Engineer: The target is a DUF3006 family protein from Indiicoccus explosivorum, and the binder is an antibody Fv.

Target sequence: MKSGKYTVDSIQDGIVKLLYRPDESIEEIIPIEEFPFEVPEGLIIEVRVKDGEAFLEPLYYETMKVEQRMKAKMDELKKRK

Starting design: VH: QVQLVQSGAEVKKPGSSVKVSCKASGGTFGNYKLSWVRQAPGQGLEWMGWIAPLYGRTNYAQKFQGRVIITADESSNTAYMELNSLKSEDTAVYYCAKLPNINEPGYYYIGSRRFAIWGQGTMVTVSS VL: DIVLTQTPLSLPVSLGDQASISCRSSQSLLDSNGNTYLHWYLQKPGQSPKLLIYKVSNRASGVPDRFSGSGSGTDFTLKISRVEAEDLGVYFCSQSSIFSPPTFGAGTKLELK

Predicted starting complex, target first:
Amino acid sequence: MKSGKYTVDSIQDGIVKLLYRPDESIEEIIPIEEFPFEVPEGLIIEVRVKDGEAFLEPLYYETMKVEQRMKAKMDELKKRK
Amino acid sequence: QVQLVQSGAEVKKPGSSVKVSCKASGGTFGNYKLSWVRQAPGQGLEWMGWIAPLYGRTNYAQKFQGRVIITADESSNTAYMELNSLKSEDTAVYYCAKLPNINEPGYYYIGSRRFAIWGQGTMVTVSS
Amino acid sequence: DIVLTQTPLSLPVSLGDQASISCRSSQSLLDSNGNTYLHWYLQKPGQSPKLLIYKVSNRASGVPDRFSGSGSGTDFTLKISRVEAEDLGVYFCSQSSIFSPPTFGAGTKLELK
Repeated sequence: MKSGKYTVDSIQDGIVKLLYRPDESIEEIIPIEEFPFEVPEGLIIEVRVKDGEAFLEPLYYETMKVEQRMKAKMDELKKRK
Repeated sequence: QVQLVQSGAEVKKPGSSVKVSCKASGGTFGNYKLSWVRQAPGQGLEWMGWIAPLYGRTNYAQKFQGRVIITADESSNTAYMELNSLKSEDTAVYYCAKLPNINEPGYYYIGSRRFAIWGQGTMVTVSS
Repeated sequence: DIVLTQTPLSLPVSLGDQASISCRSSQSLLDSNGNTYLHWYLQKPGQSPKLLIYKVSNRASGVPDRFSGSGSGTDFTLKISRVEAEDLGVYFCSQSSIFSPPTFGAGTKLELK
């Protein structure tokens, strides 16, 4: 697993798919019970790999900022009509 | 350093139930999985199941599905394993075990599922 | 379930001997990320198991460097370069592959001749 930021892409049959934000062709699959925090779709997670172990930080503020930016874009598109 | 302290030895009759407790001492229970593993006298280790604190998710070994209930109370730093419909072959030492409590500020550890911290064990004897 | 087969089941030694314990998995333990979740535990008489080696070759905190782990795929080895009295007990290999239930080998009893 590479260090860096990931996005929770989907959750299917108890399996969480993470996309590596610098290169979304890199995917990680993890059973949902491995996470010690809620992993809603769209959550941005910072991963630090140290001594072969993965440490995760949920980036709630950054996630919120991305969601707000996407909402503003959608509202702008609706006004064009 | 966190230690896991289990409840005392129990003697049970066949068909009854046992509930073993596991309390974190010298620290918090943490946000990591807690497993229950048993060892019959003179035998190897057998994983029974775990509980992940978030959502109260449990995963039980197929052998124990329907007989085992694993719960946790984060407010008291205590987890429980209840085994129902006891048989003589359930006579064993029952251990709780968890992943290392290695957190950096703002980070949660997931991964290797190795059992670095073990309780002292609880002997459960099932006899007539 | 992934079966781990340990050999030998009993290993008589003299103090100062080198000891070698084998663990063979019924399927490869190498995951798609290049990780191998194969671990070694020591259980001394009357005690709980203690983690010695994790992820094939990493020593747990406080474990002397006379303990070493190696292997890949399906074949793994624990070595003790010079056995001391405190090393006596039962050694278990274990796997914790992320999509499988954890399983344990039957154990290898390290005992004096």

How does it sit?

Analyst: The heavy chain (HC) makes most of the contacts. Its CDR-H3 pairs backbone to backbone with target strand residues A54 and L56, while CDR-H1 and CDR-H2 meet the target from I32 to E38. The light chain (LC) reaches target I15 and P31 through CDR-L3. Numbering is sequential along each chain. None of these binders has been made or assayed; all structures and binding effects are predictions.

Engineer: What happens with HC G to S at position 106, HC Y to P at 109 and LC K to D at 55?

Analyst: The predicted effect is negative, so the starting design remains the parent. In CDR-H3, P109 still lies against target F55 but lacks tyrosine's hydrogen bond to target E53. LC D55 loses lysine's bond to the target G52 backbone. Either loss could matter.

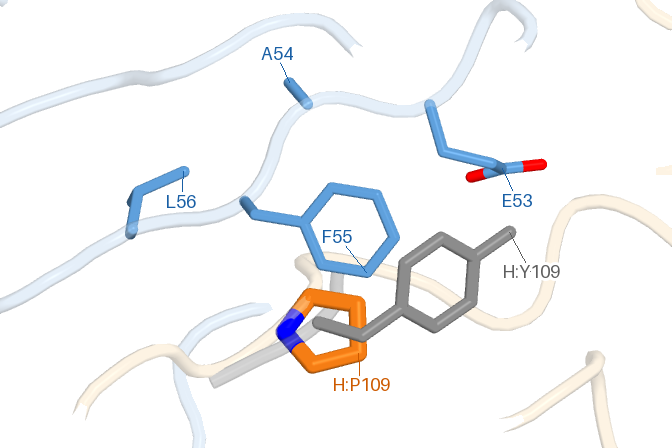
HC Y to P at 109 beside target E53 to L56, with the old side chain gray, the new one orange and target residues blue. Dashes in these pictures mark polar contacts in a single prediction; the text follows the consensus of the predictions, so the two can differ.

Engineer: And HC K to R at position 33?

Analyst: It is predicted to be tolerated, with no clear gain, so the parent stays. Both positive side chains rest on target E33 and form a salt bridge with target E34.

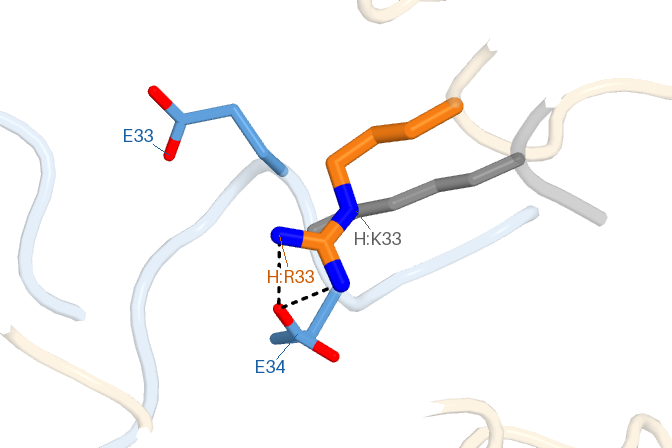
HC K to R at 33 near target E33 and E34.

Engineer: What about HC Y to L at position 55, in CDR-H2?

Analyst: The modelled interface deteriorates, and the mutation is dropped. Tyrosine only grazes target E38 and V39, whereas leucine settles against target P36 and F37. Nearby HC residues both gain and lose contacts, leaving no clear explanation.

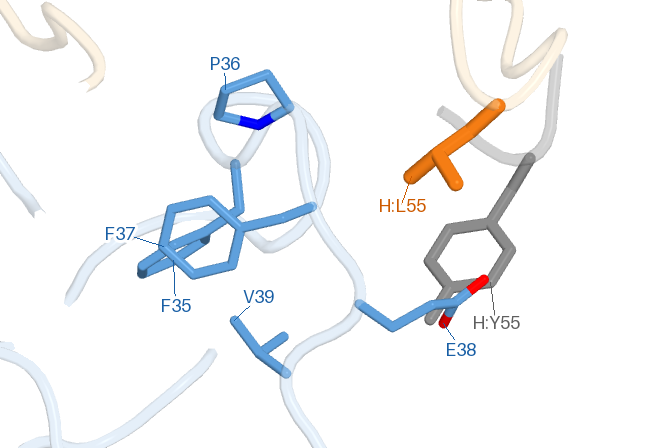
HC Y to L at 55 with target F35 to V39.

Engineer: How does HC L to P at position 99 fare?

Analyst: The predicted effect is positive, and this design becomes the parent. Neither residue has a stable contact with the target. Proline restricts the backbone and may help set the shape of CDR-H3. Elsewhere, HC Y55 now packs against target P36 and F37.

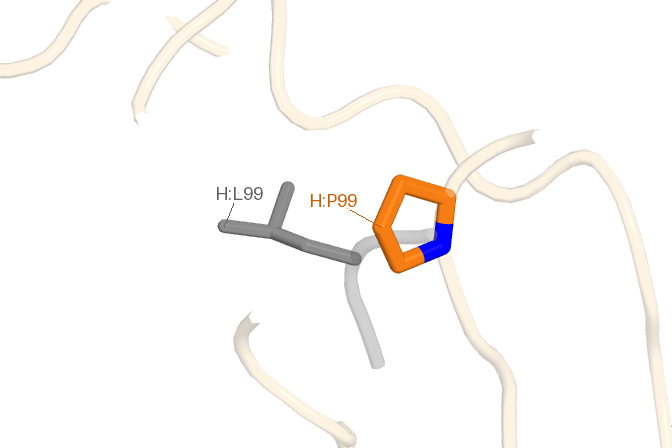
HC L to P at 99, with no target residue near enough to draw.

Engineer: Take three HC mutations: I to L at position 102, Y to F at 107 and Y to K at 109.

Analyst: Together they are predicted to be severely damaging, and the parent stands. All three original residues touch target F55, with Y107 hydrogen bonding to target E46, R48 and E57, and Y109 to target E53. The new design cannot be placed reliably, so its contacts are unknown.

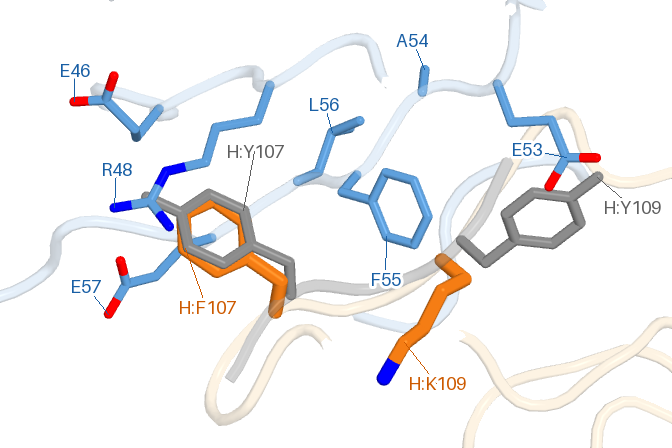
HC Y to F at 107 and Y to K at 109 with target E46, R48 and E53 to E57.

Engineer: What of HC Y to T at position 32 with Y to M at 107?

Analyst: The modelled interface improves, and both are carried forward. M107 gives up tyrosine's hydrogen bonds but covers the same target patch around R48 and F55, adding V47. A flexible, nonpolar chain may suit that surface. Position 32 in CDR-H1 makes no lasting contact either way, but could share the credit.

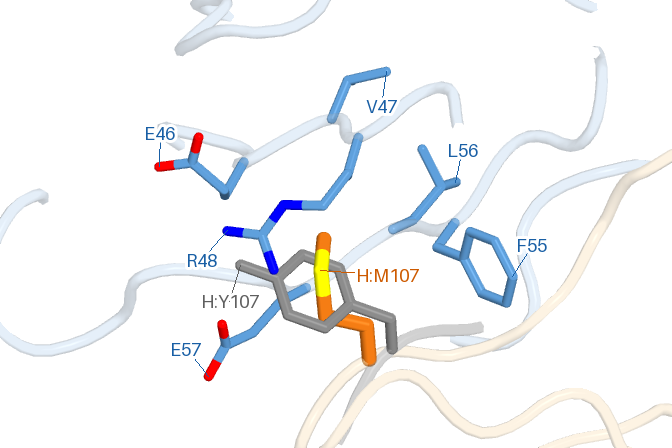
HC Y to M at 107 against target E46 to R48 and F55 to E57.

Engineer: Suppose HC takes E to H at position 104 and M to W at 107.

Analyst: That design is far less likely to bind, by the model, and is set aside. H104 loses glutamate's salt bridges to target R48 and K50. W107 hydrogen bonds to target E57 but leaves E46, V47 and L56. Lost charge pairing and extra bulk are both plausible causes.

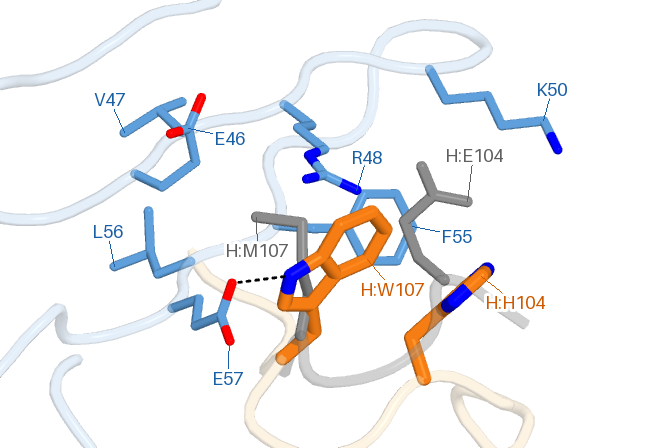
HC E to H at 104 and M to W at 107 near target R48, K50, F55 and E57.

Engineer: And HC N to D at position 103, G to N at 106 and Y to L at 109?

Analyst: The predicted effect is negative; the parent is unchanged. D103 brushes target K50 while HC E104 loses its salt bridge there, perhaps because adjacent negative charges disturb the loop. N106 leans on target E57, and L109 keeps tyrosine's packing without its hydrogen bond.

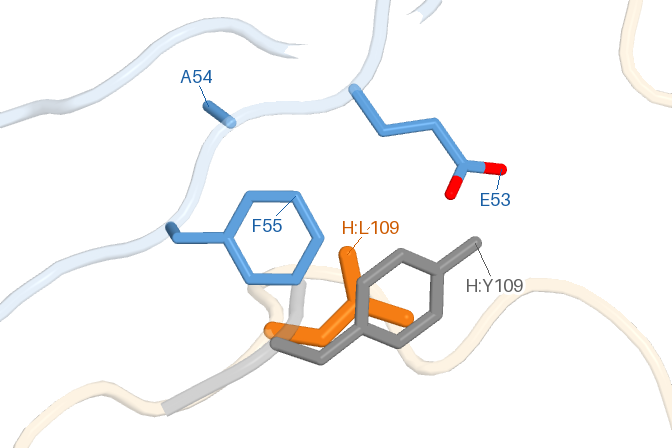
HC Y to L at 109 beside target E53, A54 and F55.

Engineer: What if HC Y to L at position 109 comes with HC I to S at 102 and LC S to N at 97?

Analyst: This combination is predicted to be advantageous and becomes the parent. L109 packs against target E53 and F55, so the hydrogen bond to E53 appears dispensable here. S102 still touches target F55, and LC 97 stays clear of the target. HC I110 and G111 gain contact with target E34, though no single mutation can be credited.

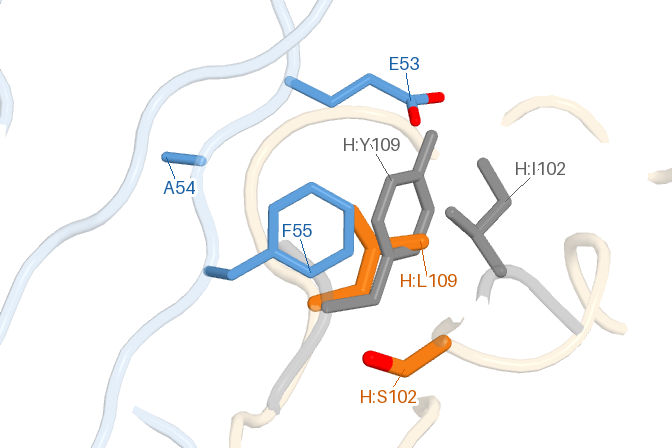
HC Y to L at 109 and I to S at 102 near target E53, A54 and F55.

Engineer: How about HC Y to F at position 55?

Analyst: It is less likely to bind, by the model, so tyrosine stays. Phenylalanine retains target P36 and F37 but loses P58, and HC R57 slips off target F37. The hydroxyl may add useful reach or help position the ring.

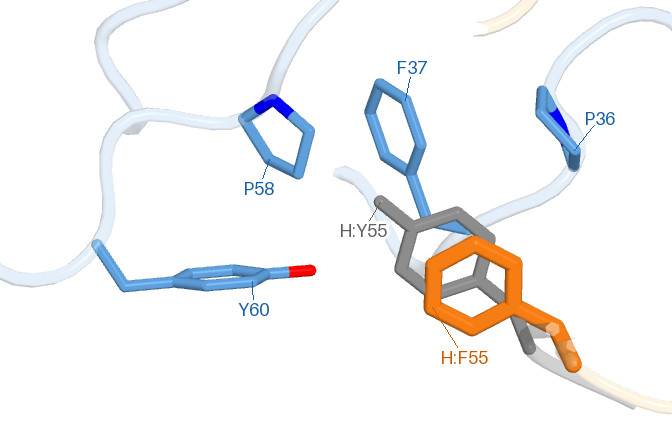
HC Y to F at 55 with target P36, F37, P58 and Y60.

Engineer: What comes of HC G to N at position 106 with R to I at 114?

Analyst: The modelled interface deteriorates sharply, and neither is kept. Uncharged I114 cannot form arginine's salt bridge with target E53. N106, like glycine, only skims target L56 and E57, but may restrict how the loop bends. HC I110 and G111 also let go of target E34.

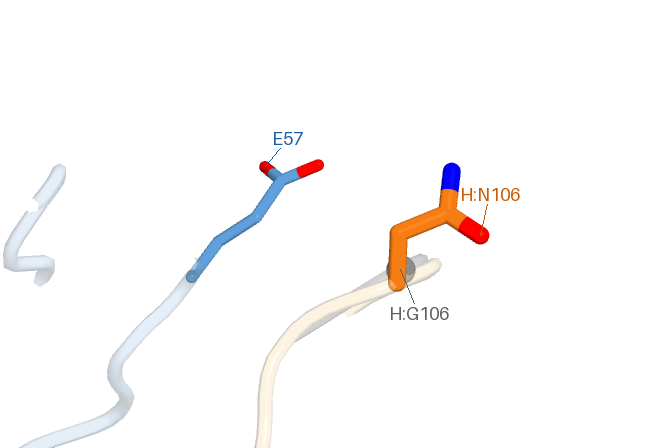
HC G to N at 106 near target E57.

Engineer: And HC R to L at position 113?

Analyst: The predicted effect is positive, giving a new parent. Arginine's salt bridge with target E34 disappears, and leucine makes no persistent contact. However, HC Y108 gains a hydrogen bond to the target E34 backbone, and HC K33 to that of target E33. Removing arginine may let these residues settle more closely.

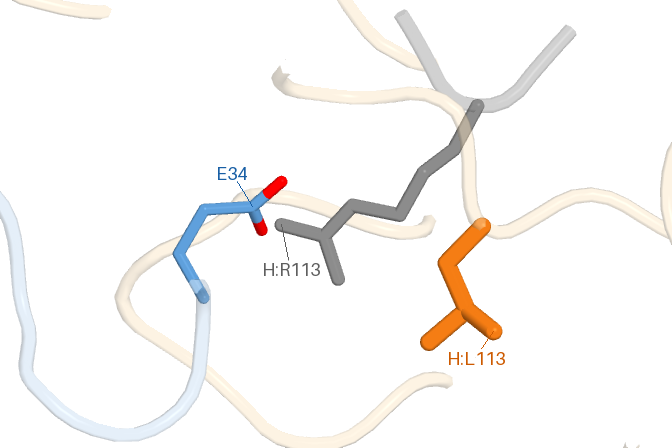
HC R to L at 113 near target E34.

Engineer: Consider HC E to K at position 104, HC G to S at 111 and LC F to G at 99.

Analyst: The set is predicted to be highly damaging and is discarded. K104 puts a positive charge against target R48 and K50, probably replacing attraction with repulsion. S111 loses glycine's backbone bond to target E34. LC G99 gains such a bond, but has no ring to cover target I15 and P31.

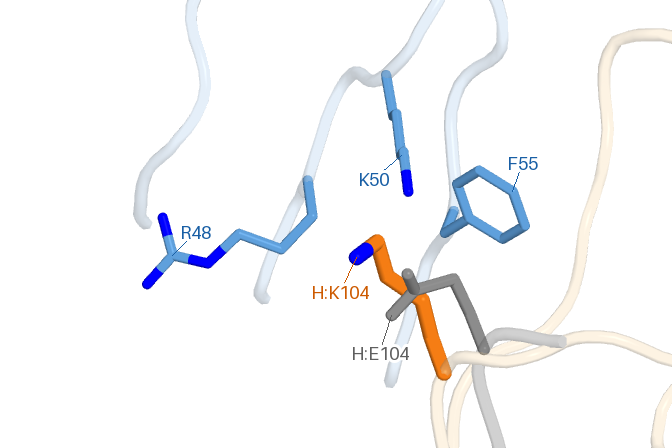
HC E to K at 104 with target R48, K50 and F55.

Engineer: What does LC F to Q at position 99 do alone?

Analyst: The predicted effect is strongly negative, so phenylalanine remains. Glutamine keeps target P31 but loses I15, and HC Y108 loses its hydrogen bonds to target E34. This nonpolar patch seems to need a hydrophobic partner.

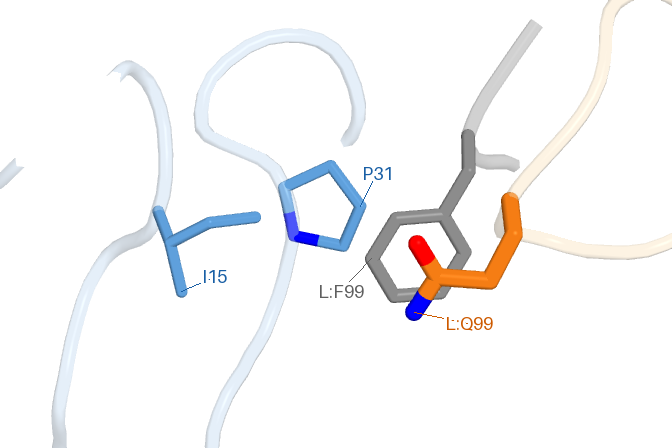
LC F to Q at 99 beside target I15 and P31.

Engineer: And HC S to K at position 102, P to G at 105 and G to H at 106?

Analyst: The modelled interface deteriorates greatly, and the parent holds, even though K102 adds a salt bridge to target E53 and packs against F55. Positions 105 and 106 have little or no contact before or after, so replacing proline and glycine may upset the loop's shape.

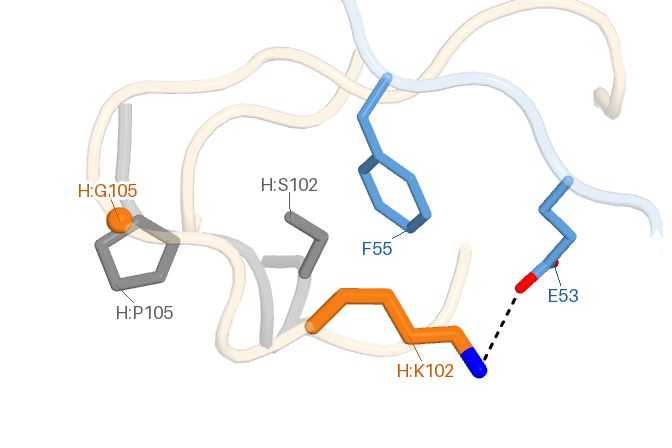
HC S to K at 102 and P to G at 105 with target E53 and F55.

Engineer: What about HC Y to F at position 108?

Analyst: It is predicted to be damaging and is not adopted. Phenylalanine preserves packing on target P36 and backbone pairing with L56. Without the hydroxyl, it loses the hydrogen bonds to target E34's side chain and backbone, the likely cost.

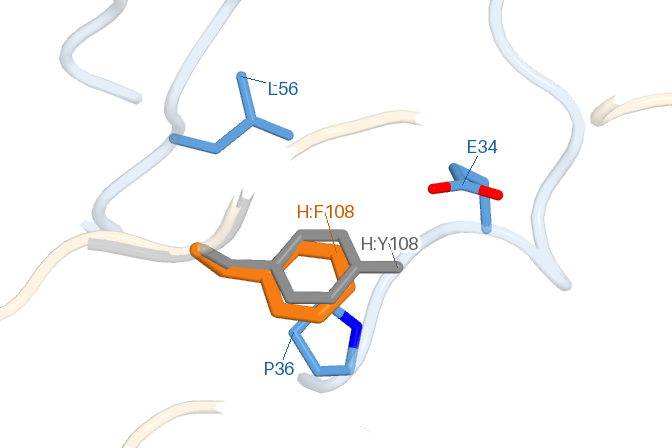
HC Y to F at 108 among target E34, P36 and L56.

Engineer: And HC G to W at position 111?

Analyst: By the model, it is less likely to bind, so glycine stays. Tryptophan reaches target M1, I30 and A54, but the backbone bond to target E34 goes, as does HC Y108's bond to the E34 backbone. The added bulk may displace the loop.

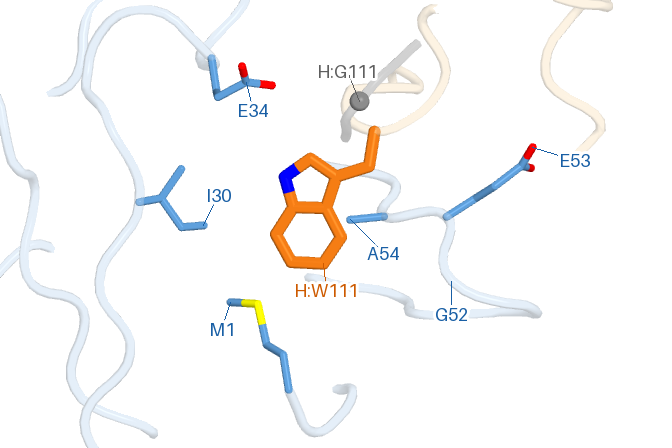
HC G to W at 111 with target M1, I30, E34 and G52 to A54.

Engineer: Which design is best overall?

Analyst: The current parent, with HC T32, P99, S102, M107, L109 and L113, plus LC N97. By the model, it is far more likely to bind than the starting design, and its predicted interface is confident.

Final design: VH: QVQLVQSGAEVKKPGSSVKVSCKASGGTFGNTKLSWVRQAPGQGLEWMGWIAPLYGRTNYAQKFQGRVIITADESSNTAYMELNSLKSEDTAVYYCAKPPNSNEPGMYLIGSLRFAIWGQGTMVTVSS VL: DIVLTQTPLSLPVSLGDQASISCRSSQSLLDSNGNTYLHWYLQKPGQSPKLLIYKVSNRASGVPDRFSGSGSGTDFTLKISRVEAEDLGVYFCSQSNIFSPPTFGAGTKLELK

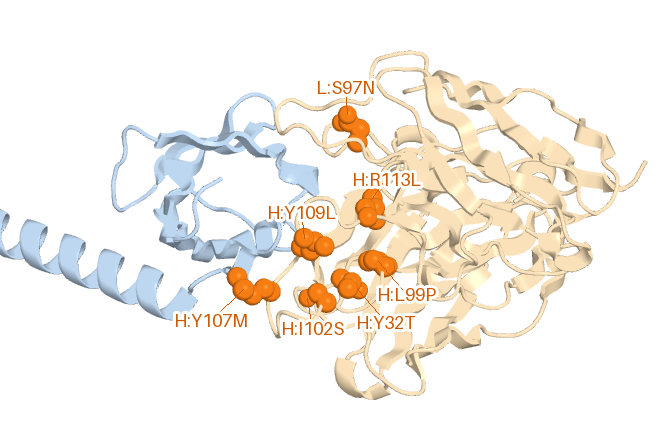
The whole final complex, with the target pale blue, the binder pale orange and side chains that differ from the start as orange spheres.

Engineer: What does this target want from a binder?

Analyst: The predictions favor backbone pairing with target A54 and L56 through HC I110 and Y108, with nonpolar HC M107 and L109 over target F55. Target R48 and K50 appear to want an acidic partner at HC 104. Around target E34, the model prefers the HC Y108 hydroxyl, a small residue at HC 111 and a positive charge at HC 33, but leucine over arginine at HC 113. It also favors tyrosine at HC 55 against target P36, F37 and P58, phenylalanine at LC 99 over target I15 and P31, and proline at HC 99 away from the interface.

The predictions argue against removing the hydroxyls at HC 55 and 108, making LC 99 polar or putting a bulky residue at HC 111. Replacing HC E104, P105, G106 or R114 also looks risky, although those mutations appear only in combinations.